The target is a polymerase beta nucleotidyltransferase domain-containing protein from Bacillota.

Target sequence, possibly a single domain of the protein: MLQWKIFSEPFMNANRIFPLQQKRVKQMVDYLSQDPNVQSITIFGSSITPQCHNESDLDMYVEIKEDKRFIHTYFDFLYDLWTNYTVDDQMLKEIQTKGVKVYERDAAG

Starting nanobody (VHH), numbered sequentially along the chain: QVQLVESGGALVQPGGSLRLSCAASGFTVSDYAVRWYRQAPGKEREWVAGMNPGPGYTSYEDSVKGRFTISRDDARNTVYLQMNSLKPEDTAVYYCNVKIFSEYWGQGTQVTVSS

Predicted starting complex, target first:
Amino acid sequence: MLQWKIFSEPFMNANRIFPLQQKRVKQMVDYLSQDPNVQSITIFGSSITPQCHNESDLDMYVEIKEDKRFIHTYFDFLYDLWTNYTVDDQMLKEIQTKGVKVYERDAAG
Amino acid sequence: QVQLVESGGALVQPGGSLRLSCAASGFTVSDYAVRWYRQAPGKEREWVAGMNPGPGYTSYEDSVKGRFTISRDDARNTVYLQMNSLKPEDTAVYYCNVKIFSEYWGQGTQVTVSS
Repeated sequence: MLQWKIFSEPFMNANRIFPLQQKRVKQMVDYLSQDPNVQSITIFGSSITPQCHNESDLDMYVEIKEDKRFIHTYFDFLYDLWTNYTVDDQMLKEIQTKGVKVYERDAAG
Repeated sequence: QVQLVESGGALVQPGGSLRLSCAASGFTVSDYAVRWYRQAPGKEREWVAGMNPGPGYTSYEDSVKGRFTISRDDARNTVYLQMNSLKPEDTAVYYCNVKIFSEYWGQGTQVTVSS
């Protein structure tokens, strides 16, 4: 299992995220987790591999209760966001097999 | 049906300007990242510019920074690429791209920069 030193504020599985992306993931977790519709966040793609570089996209899978449009706020990096309502079967298989969960909502809240 | 249609490609002189349009249908452009790519003859398709959903952070490939600007008109569901100070090296077919549940591309628009 590939792991890195943590350079960001802590979040679930931060040591499995490529260092350049760790602060960006933390920002997304902090923002998205404030929405009770968001159940979990999983990172996949280059951000969990050694091929990640400064210009790599941040690929995220966000599990939501209801198929509601996100309120998007400003972030100073490009990202792609899929949900359990927009992901296809091949992508979901990759996410479930190789993805790194970085947030999961506790059922108690 | 998700569809992207590029337009605005033309022949322009070096130093000239051009605005490309990417008209989108089947989805709302402000909900997804939209990107411009280009492909010159005999070369691999390369990323040029991208714009995030919502308030819309923009990012550019180094060789076009300061010359190209991506923008979006939400009312017209259209993304633009304003290209200034054009160089012969900018000659390519330009494509817009969106990733929803799969990757969608337009058919491309030809930009030729030549004296």

Every structure and outcome described here comes from computation, and no affinity has been measured.

The complex between the target and the D31E variant is predicted to hold about as tightly as that of the starting design. Asp31, in the binder's CDR1, forms a salt bridge with target Arg69. Glutamate keeps the charge and adds a methylene group, and it rests against Arg69 without forming the bridge. This particular ion pair therefore seems dispensable, at least while an acid remains in place. The starting design stays as the current lead.

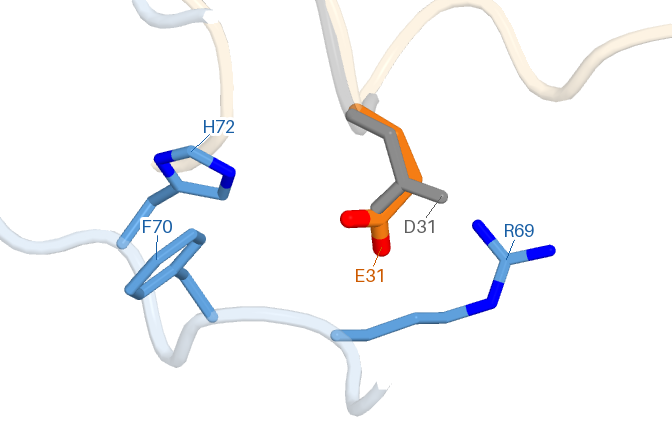
D31E is shown near target Arg69, Phe70 and His72, with the old side chain in gray, the new one in orange and target residues in blue. Each close-up shows one of several predicted models, with close polar atoms joined by dashes; a bond that most other predictions lack is treated as absent in the text.

Two mutations are made in CDR2, N52R and Y57S, and the predicted outcome is a steep decline in binding. In the current lead, binder Asn52 hydrogen-bonds to the backbone of target Phe77 and Tyr79 and lies against Leu78 and Tyr79. Binder Tyr57 covers the target loop from Tyr74 to Leu78 and hydrogen-bonds to the Asp76 backbone. The variant cannot be placed on the target with confidence. Either the longer arginine or the missing ring could be responsible, and both mutations are dropped.

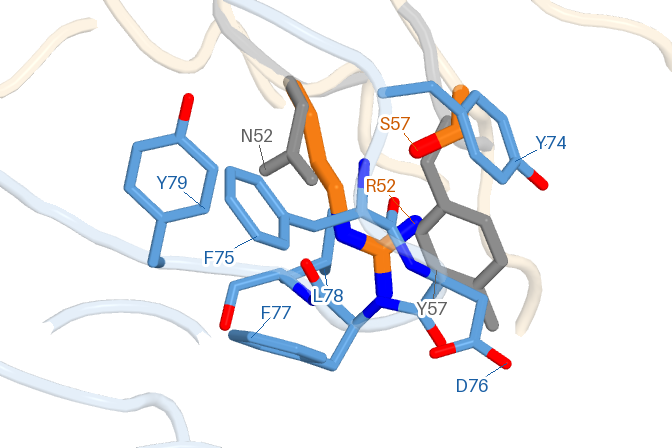
N52R and Y57S are overlaid on the earlier design's pose, beside target Tyr74 through Tyr79.

If P55V is engineered into the binder, the target is expected to find it an essentially unchanged partner. The CDR2 proline nestles against target His72, Thr73 and Tyr74, whereas valine meets only Tyr74. A small nonpolar group beside that aromatic ring may be all the position needs. With no gain, proline stays.

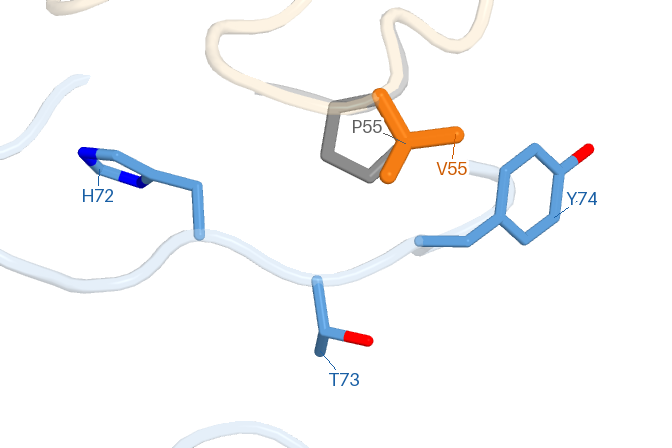
P55V is shown with target His72, Thr73 and Tyr74.

Following Y32S and N52L, the modelled complex is much less stable, and its arrangement becomes uncertain. Binder Tyr32, in CDR1, only grazes target Thr86, so serine has little direct contact to lose. Leucine is close to asparagine in size, but its side chain cannot hydrogen-bond to the backbone of target Phe77 and Tyr79. That makes N52L the likelier cause, although this step does not separate the two. Neither is kept.

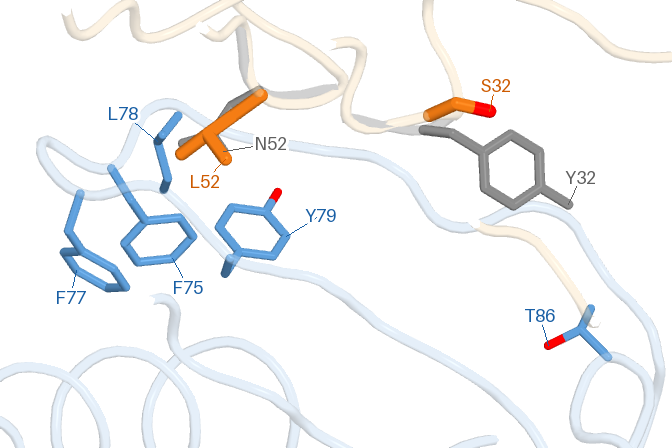
N52L and Y32S are overlaid on the earlier pose, with target Phe77, Leu78, Tyr79 and Thr86.

The next step evaluates N52R alone, which greatly hurts predicted binding. No reliable binding geometry emerges even with binder Tyr57 intact, so the arginine suffices to explain the earlier decline. Arginine can donate hydrogen bonds, but it is probably too long for a site where a short amide reaches the target's main chain at Phe77 and Tyr79. Asn52 is retained.

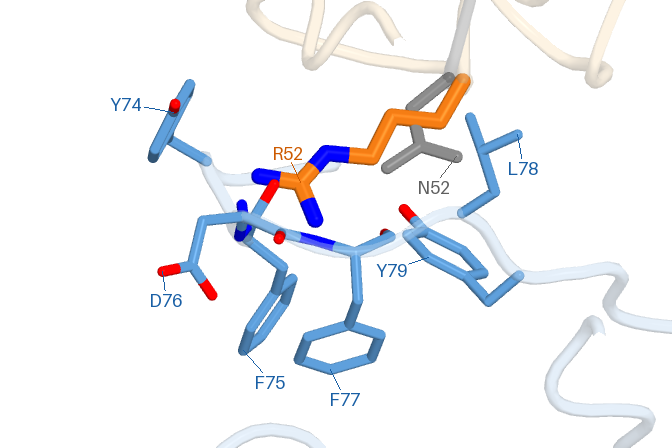
N52R is overlaid on the earlier pose, next to target Tyr74 through Tyr79.

The S102R variant is predicted to bind more tightly than the current lead. Neither serine nor arginine at this CDR3 position makes a persistent contact with the target, so the contacts do not explain the gain. Added positive charge might suit a site rich in aspartates, or the loop's conformation might shift, but both ideas are conjecture. The variant becomes the current lead.

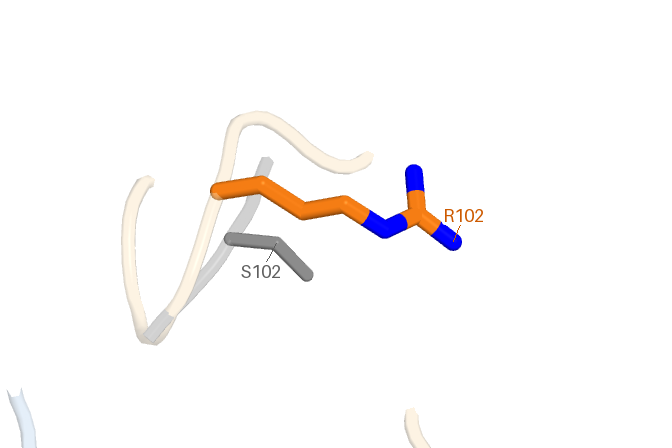
S102R is shown alone, with no target residue close enough to be drawn.

G50K and Y57D are then introduced together, and the computed result is a large drop in binding. Binder Gly50, in CDR2, just brushes target Leu78, and lysine would bring bulk and charge beside that hydrophobic side chain. Aspartate at binder position 57 gives up the ring that covers target Tyr74 to Leu78 and puts an acid near target Asp76. Either could be costly, but the modelled complex is too uncertain to tell. Both are discarded.

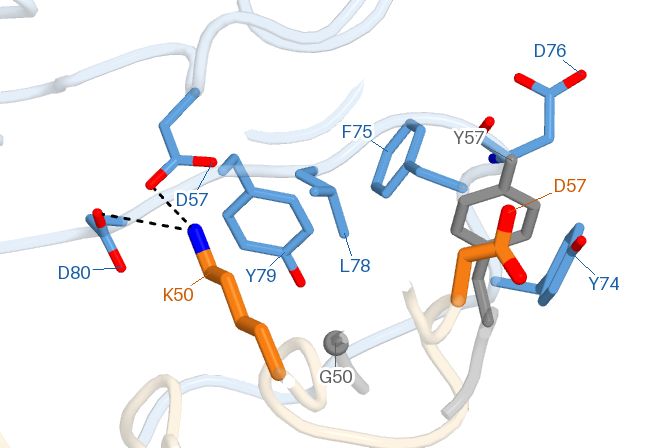
Y57D and G50K are shown with target residues including Asp57, Tyr74, Asp76, Leu78 and Asp80.

With A33W and G50I built in, the target is predicted to find the binder a far looser partner, with no well-defined way of docking. Binder Ala33, in CDR1, lightly meets target Tyr79 and Asp80, much as Gly50 meets Leu78. Light contact need not mean spare room, since these small residues may be what lets the surfaces approach. Crowding is a plausible reading of both pairs that enlarge Gly50, though neither isolates it. The current lead stands.

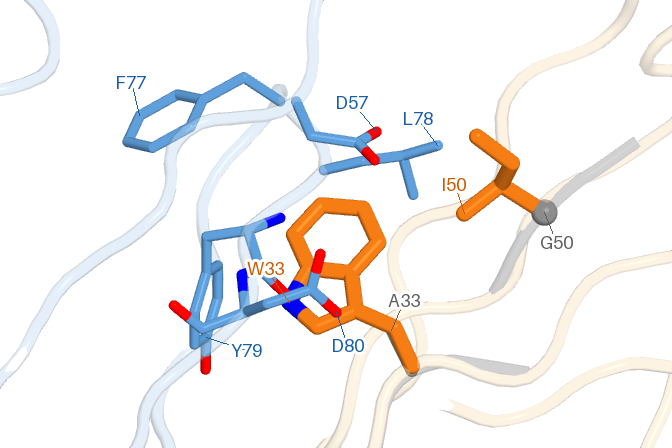
A33W and G50I are overlaid on the earlier pose, near target Asp57, Leu78, Tyr79 and Asp80.

After G56P and S59V, both in CDR2, the complex is predicted to be more stable. Binder Gly56 has no lasting contact, while proline edges up to target Tyr74 and may stiffen the turn. Valine at binder position 59 rests on target Leu78 as serine does, but offers it a better-matched, nonpolar surface. Nearby, binder Asn52 gains a hydrogen bond to the target's Phe75 backbone, and binder Trp47 and Tyr57 lose their contact with Leu78. The credit cannot be divided, and both mutations pass into the current lead.

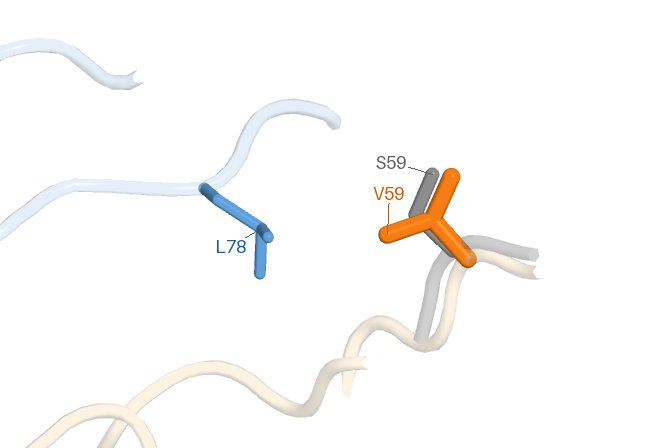
S59V is shown against target Leu78.

Binding is next computed for G54F with F101I, a pair that hurts it severely and leaves the binder's placement in doubt. Binder Gly54 sits in the CDR2 turn, just within reach of target His72. Phenylalanine could crowd that residue or disfavor a backbone shape that glycine adopts easily. In CDR3, isoleucine replaces the ring of Phe101, which leans on target Thr86. The cause remains unresolved, and neither mutation is carried forward.

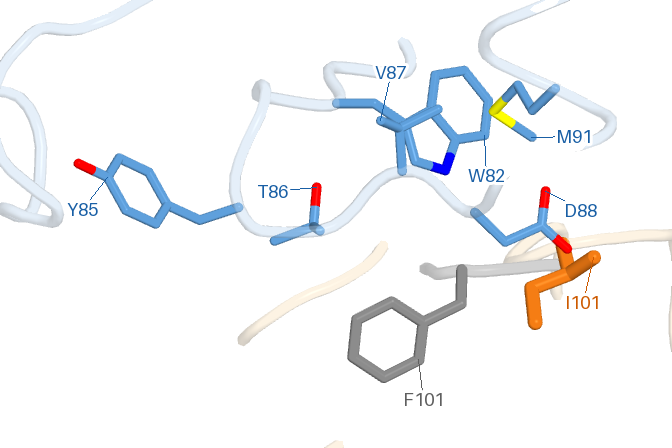
F101I is shown with target Trp82, Tyr85, Thr86, Val87, Asp88 and Met91.

The variant carrying Y57F and I100V is predicted to bind about as tightly as the current lead. Phenylalanine at binder position 57 still covers target Tyr74 to Phe77, although the hydrogen bond to the Asp76 backbone disappears. This suggests that the ring matters more than the hydroxyl. In CDR3, valine preserves the backbone hydrogen bond that Ile100 makes with target Trp82, an interaction that needs no particular side chain. The current lead is unchanged.

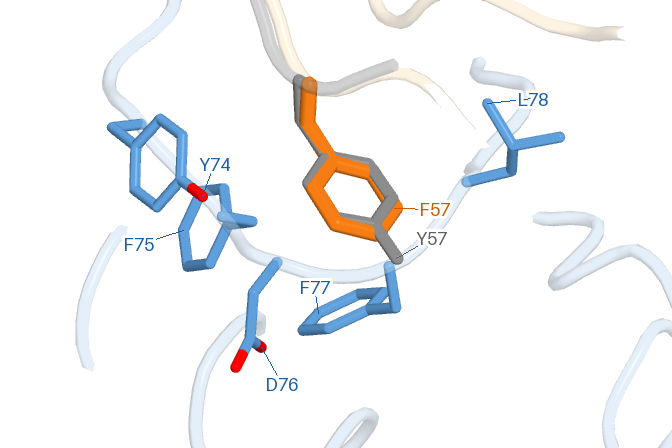
Y57F is shown along target Tyr74 through Leu78.

A single mutation is made, N52V, and the predicted outcome is a sharp decline, with no trustworthy model of the complex. In the current lead, binder Asn52 hydrogen-bonds to the backbone of target Phe75, Phe77 and Tyr79. Valine is compact but has no polar group to offer them. Taken with the arginine and leucine variants, this suggests that the site needs both short reach and hydrogen bonding. Asparagine stays.

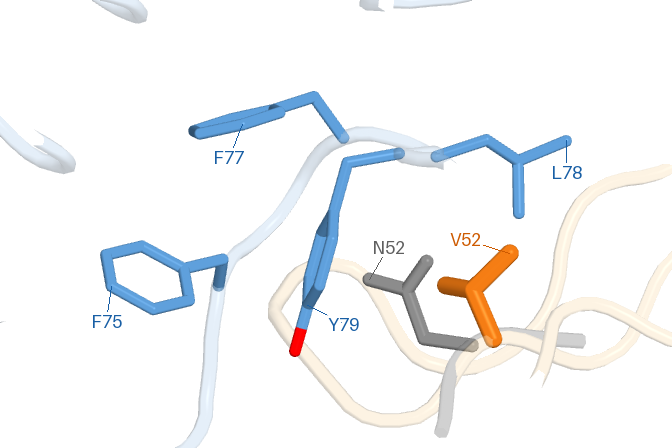
N52V is overlaid on the earlier pose, beside target Phe75, Phe77, Leu78 and Tyr79.

If R35D and Y57H are introduced, the binder is expected to be a much looser partner, and its position on the target is unresolved. Binder Arg35, at the end of CDR1, forms salt bridges with target Asp57 and Asp80, so aspartate would turn attraction into repulsion. Histidine at binder position 57 offers a smaller, more polar ring to target Tyr74 through Phe77. The charge reversal is the more obvious suspect, but histidine is not tested separately. Both are set aside.

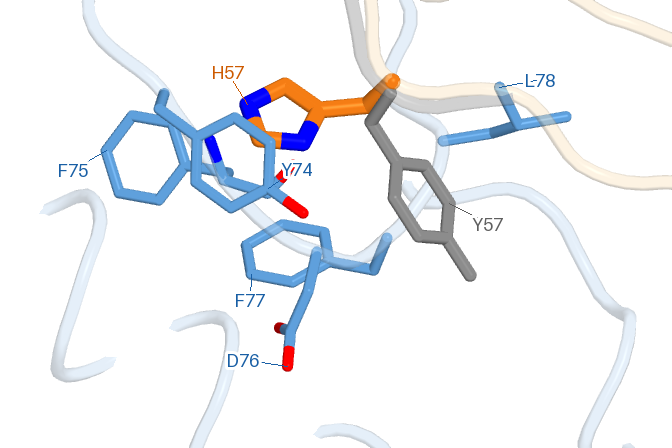
Y57H is overlaid on the earlier pose, with target Tyr74 through Leu78.

Following R35S alone, the modelled complex is far less stable. Serine is short and neutral, and it keeps no regular contact with the target where arginine pairs with Asp57 and Asp80. Removing the arginine is thus damaging even without adding a repelling charge, presumably because those target carboxylates lose their partner. Arg35 remains.

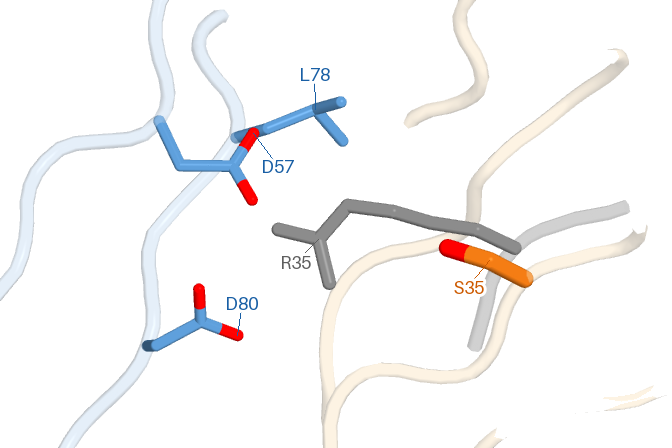
R35S is shown with target Asp57, Leu78 and Asp80.

The pair D31N and P56R is evaluated next, and it hurts predicted binding badly. Asparagine resembles binder Asp31 in shape but lacks the charge that pairs with target Arg69. Arginine replaces the rigid Pro56, at the fringe of target Tyr74, with a long, flexible cation. No dependable pose is found. Since D31E gives up the salt bridge at little cost, loss of that bridge alone is an unconvincing explanation; the missing charge or an altered CDR2 turn may matter. Neither mutation is adopted.

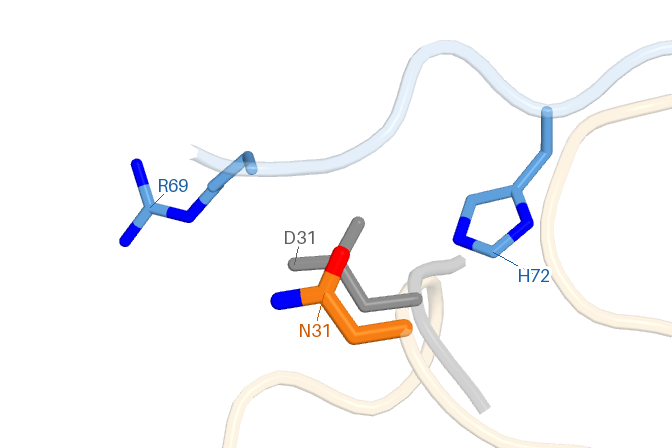
D31N is shown near target Arg69 and His72.

The complex with the D31L and Y32L variant is predicted to be much weaker than that of the current lead, and its geometry is uncertain. One leucine puts a hydrocarbon where binder Asp31 faces the charged target Arg69. The other removes the ring of binder Tyr32, which skims target Thr86 and may also support CDR1. Every variant lacking an acid at 31 or tyrosine at 32 fares poorly, but each carries a second mutation, so neither requirement is established. Both original residues stay.

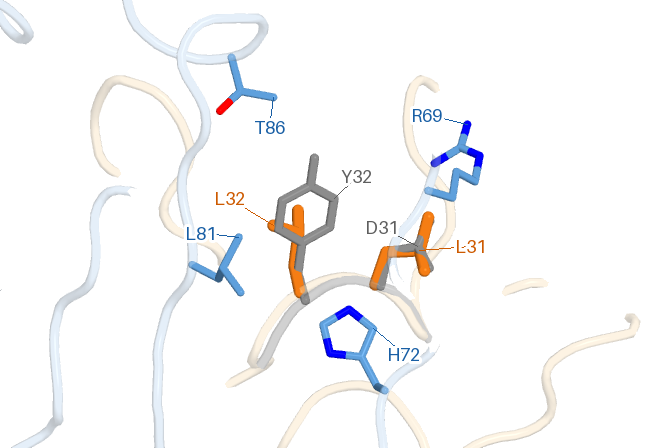
D31L and Y32L are shown with target Arg69, His72, Leu81 and Thr86.

The binder then receives R35Q, and the computed outcome is a large decline. Glutamine is fairly long and polar, yet it makes only glancing contact with target Asp57 in place of arginine's salt bridges to Asp57 and Asp80. Binder Lys99 also loses its salt bridge to Asp80, and renewed contact between binder Tyr57 and target Leu78 does not compensate. With the serine and aspartate variants, this points to a need for positive charge with long reach. Arginine is kept.

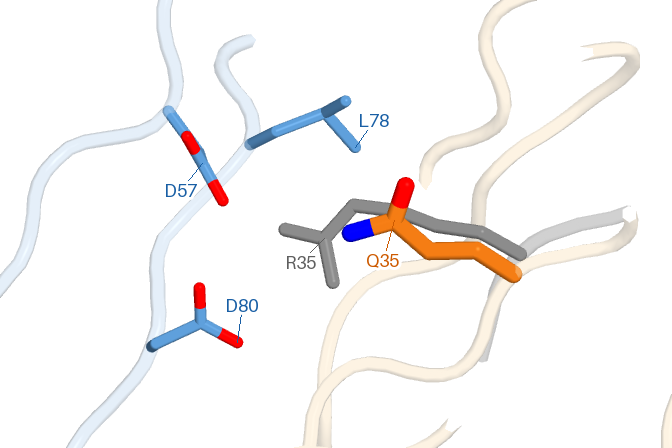
R35Q is shown with target Asp57, Leu78 and Asp80.

With M51V and F101S in place, the target is predicted to find the binder a tighter partner. Valine at position 51, in CDR2, only brushes target Leu78, just as methionine does. In CDR3, serine trades phenylalanine's contact with target Thr86 for light touches on Trp82, Thr86, Asp88 and Met91. The small residue may let the loop settle closer, but such faint contacts do not clearly explain the gain or assign it to either mutation. The ring at 101 is evidently not essential here, and both mutations join the current lead.

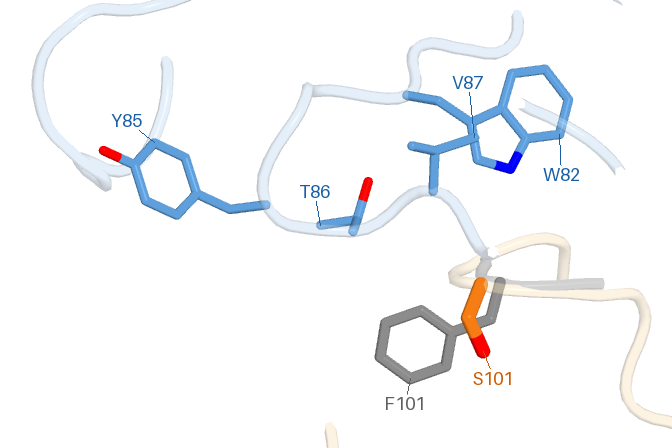
F101S is shown with target Trp82, Tyr85, Thr86 and Val87.

Following T28D and I100Y, the predicted complex is more stable. In CDR1, Thr28 merely skirts target Arg69, whereas aspartate forms a salt bridge with it. Binder Ser30 gains a hydrogen bond to Arg69, and binder Asp31 gains one to target His72. In CDR3, tyrosine gives up Ile100's backbone hydrogen bond to target Trp82 and settles against Thr86. Elsewhere, binder Arg35 now meets target Leu78, while binder Asn52 lets go of the target's Phe75 backbone. The richer polar network around Arg69 is a plausible source of the gain, though tyrosine may share in it. Both mutations are carried forward.

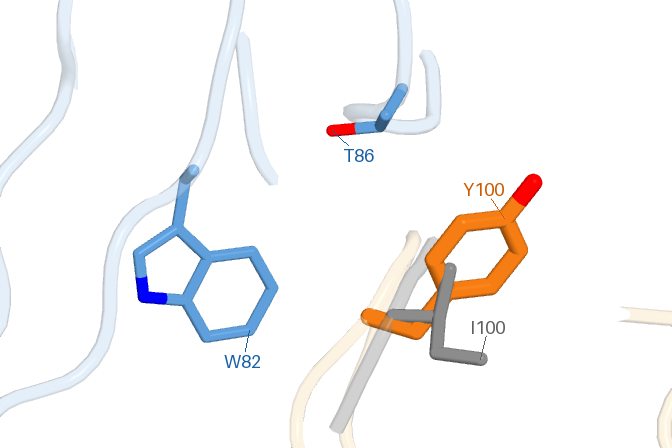
I100Y is shown with target Trp82 and Thr86.

That variant is the best design overall. It carries T28D, M51V, G56P, S59V, I100Y, F101S and S102R, its interface is modelled with confidence, and it is predicted to bind far better than the starting nanobody.

Final sequence: QVQLVESGGALVQPGGSLRLSCAASGFDVSDYAVRWYRQAPGKEREWVAGVNPGPPYTVYEDSVKGRFTISRDDARNTVYLQMNSLKPEDTAVYYCNVKYSREYWGQGTQVTVSS

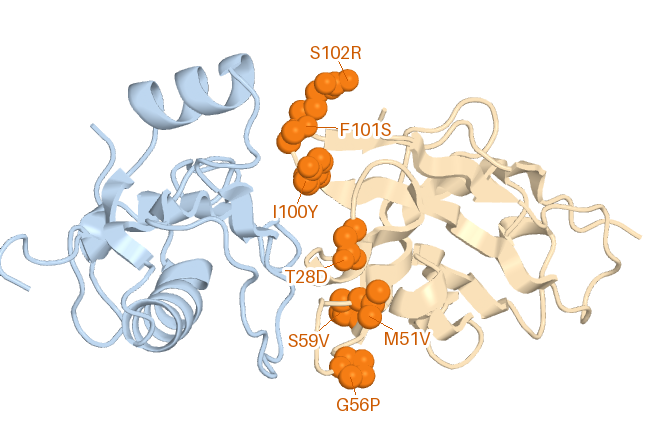
The whole final complex is shown with the target in pale blue, the binder in pale orange and the side chains that differ from the start as orange spheres.

The predictions favor, above all, a binder that keeps Arg35 and Asn52, the positions where lone mutations are most damaging. Arg35 supplies a long cation to target Asp57 and Asp80. Binder Lys99 serves the same acidic patch, pairing in the final model with target Asp57 and Asp59 and lying against Asp80 and Trp82. Asn52 supplies a compact amide to the target backbone at Phe77 and Tyr79.

Around that amide, the target's stretch from His72 to Tyr79 appears to suit rings and small nonpolar groups: the binder's prolines at 53, 55 and 56, tyrosine or phenylalanine at 57, and valine at 59. Target Arg69 is well matched by acidic and polar residues at binder positions 28, 30 and 31. In CDR3, the favored combination has Tyr100 against target Thr86, a small Ser101 whose backbone hydrogen-bonds to that of target Asp88, and Arg102, whose benefit remains unexplained.

The models argue most clearly against neutral or acidic residues at binder position 35 and long or nonpolar ones at 52. On weaker evidence, drawn only from paired mutations, they also discourage enlarging Ala33, Gly50 or Gly54, removing the acid at 31 or the ring at 32, putting arginine at 56, and placing a smaller, polar residue at 57.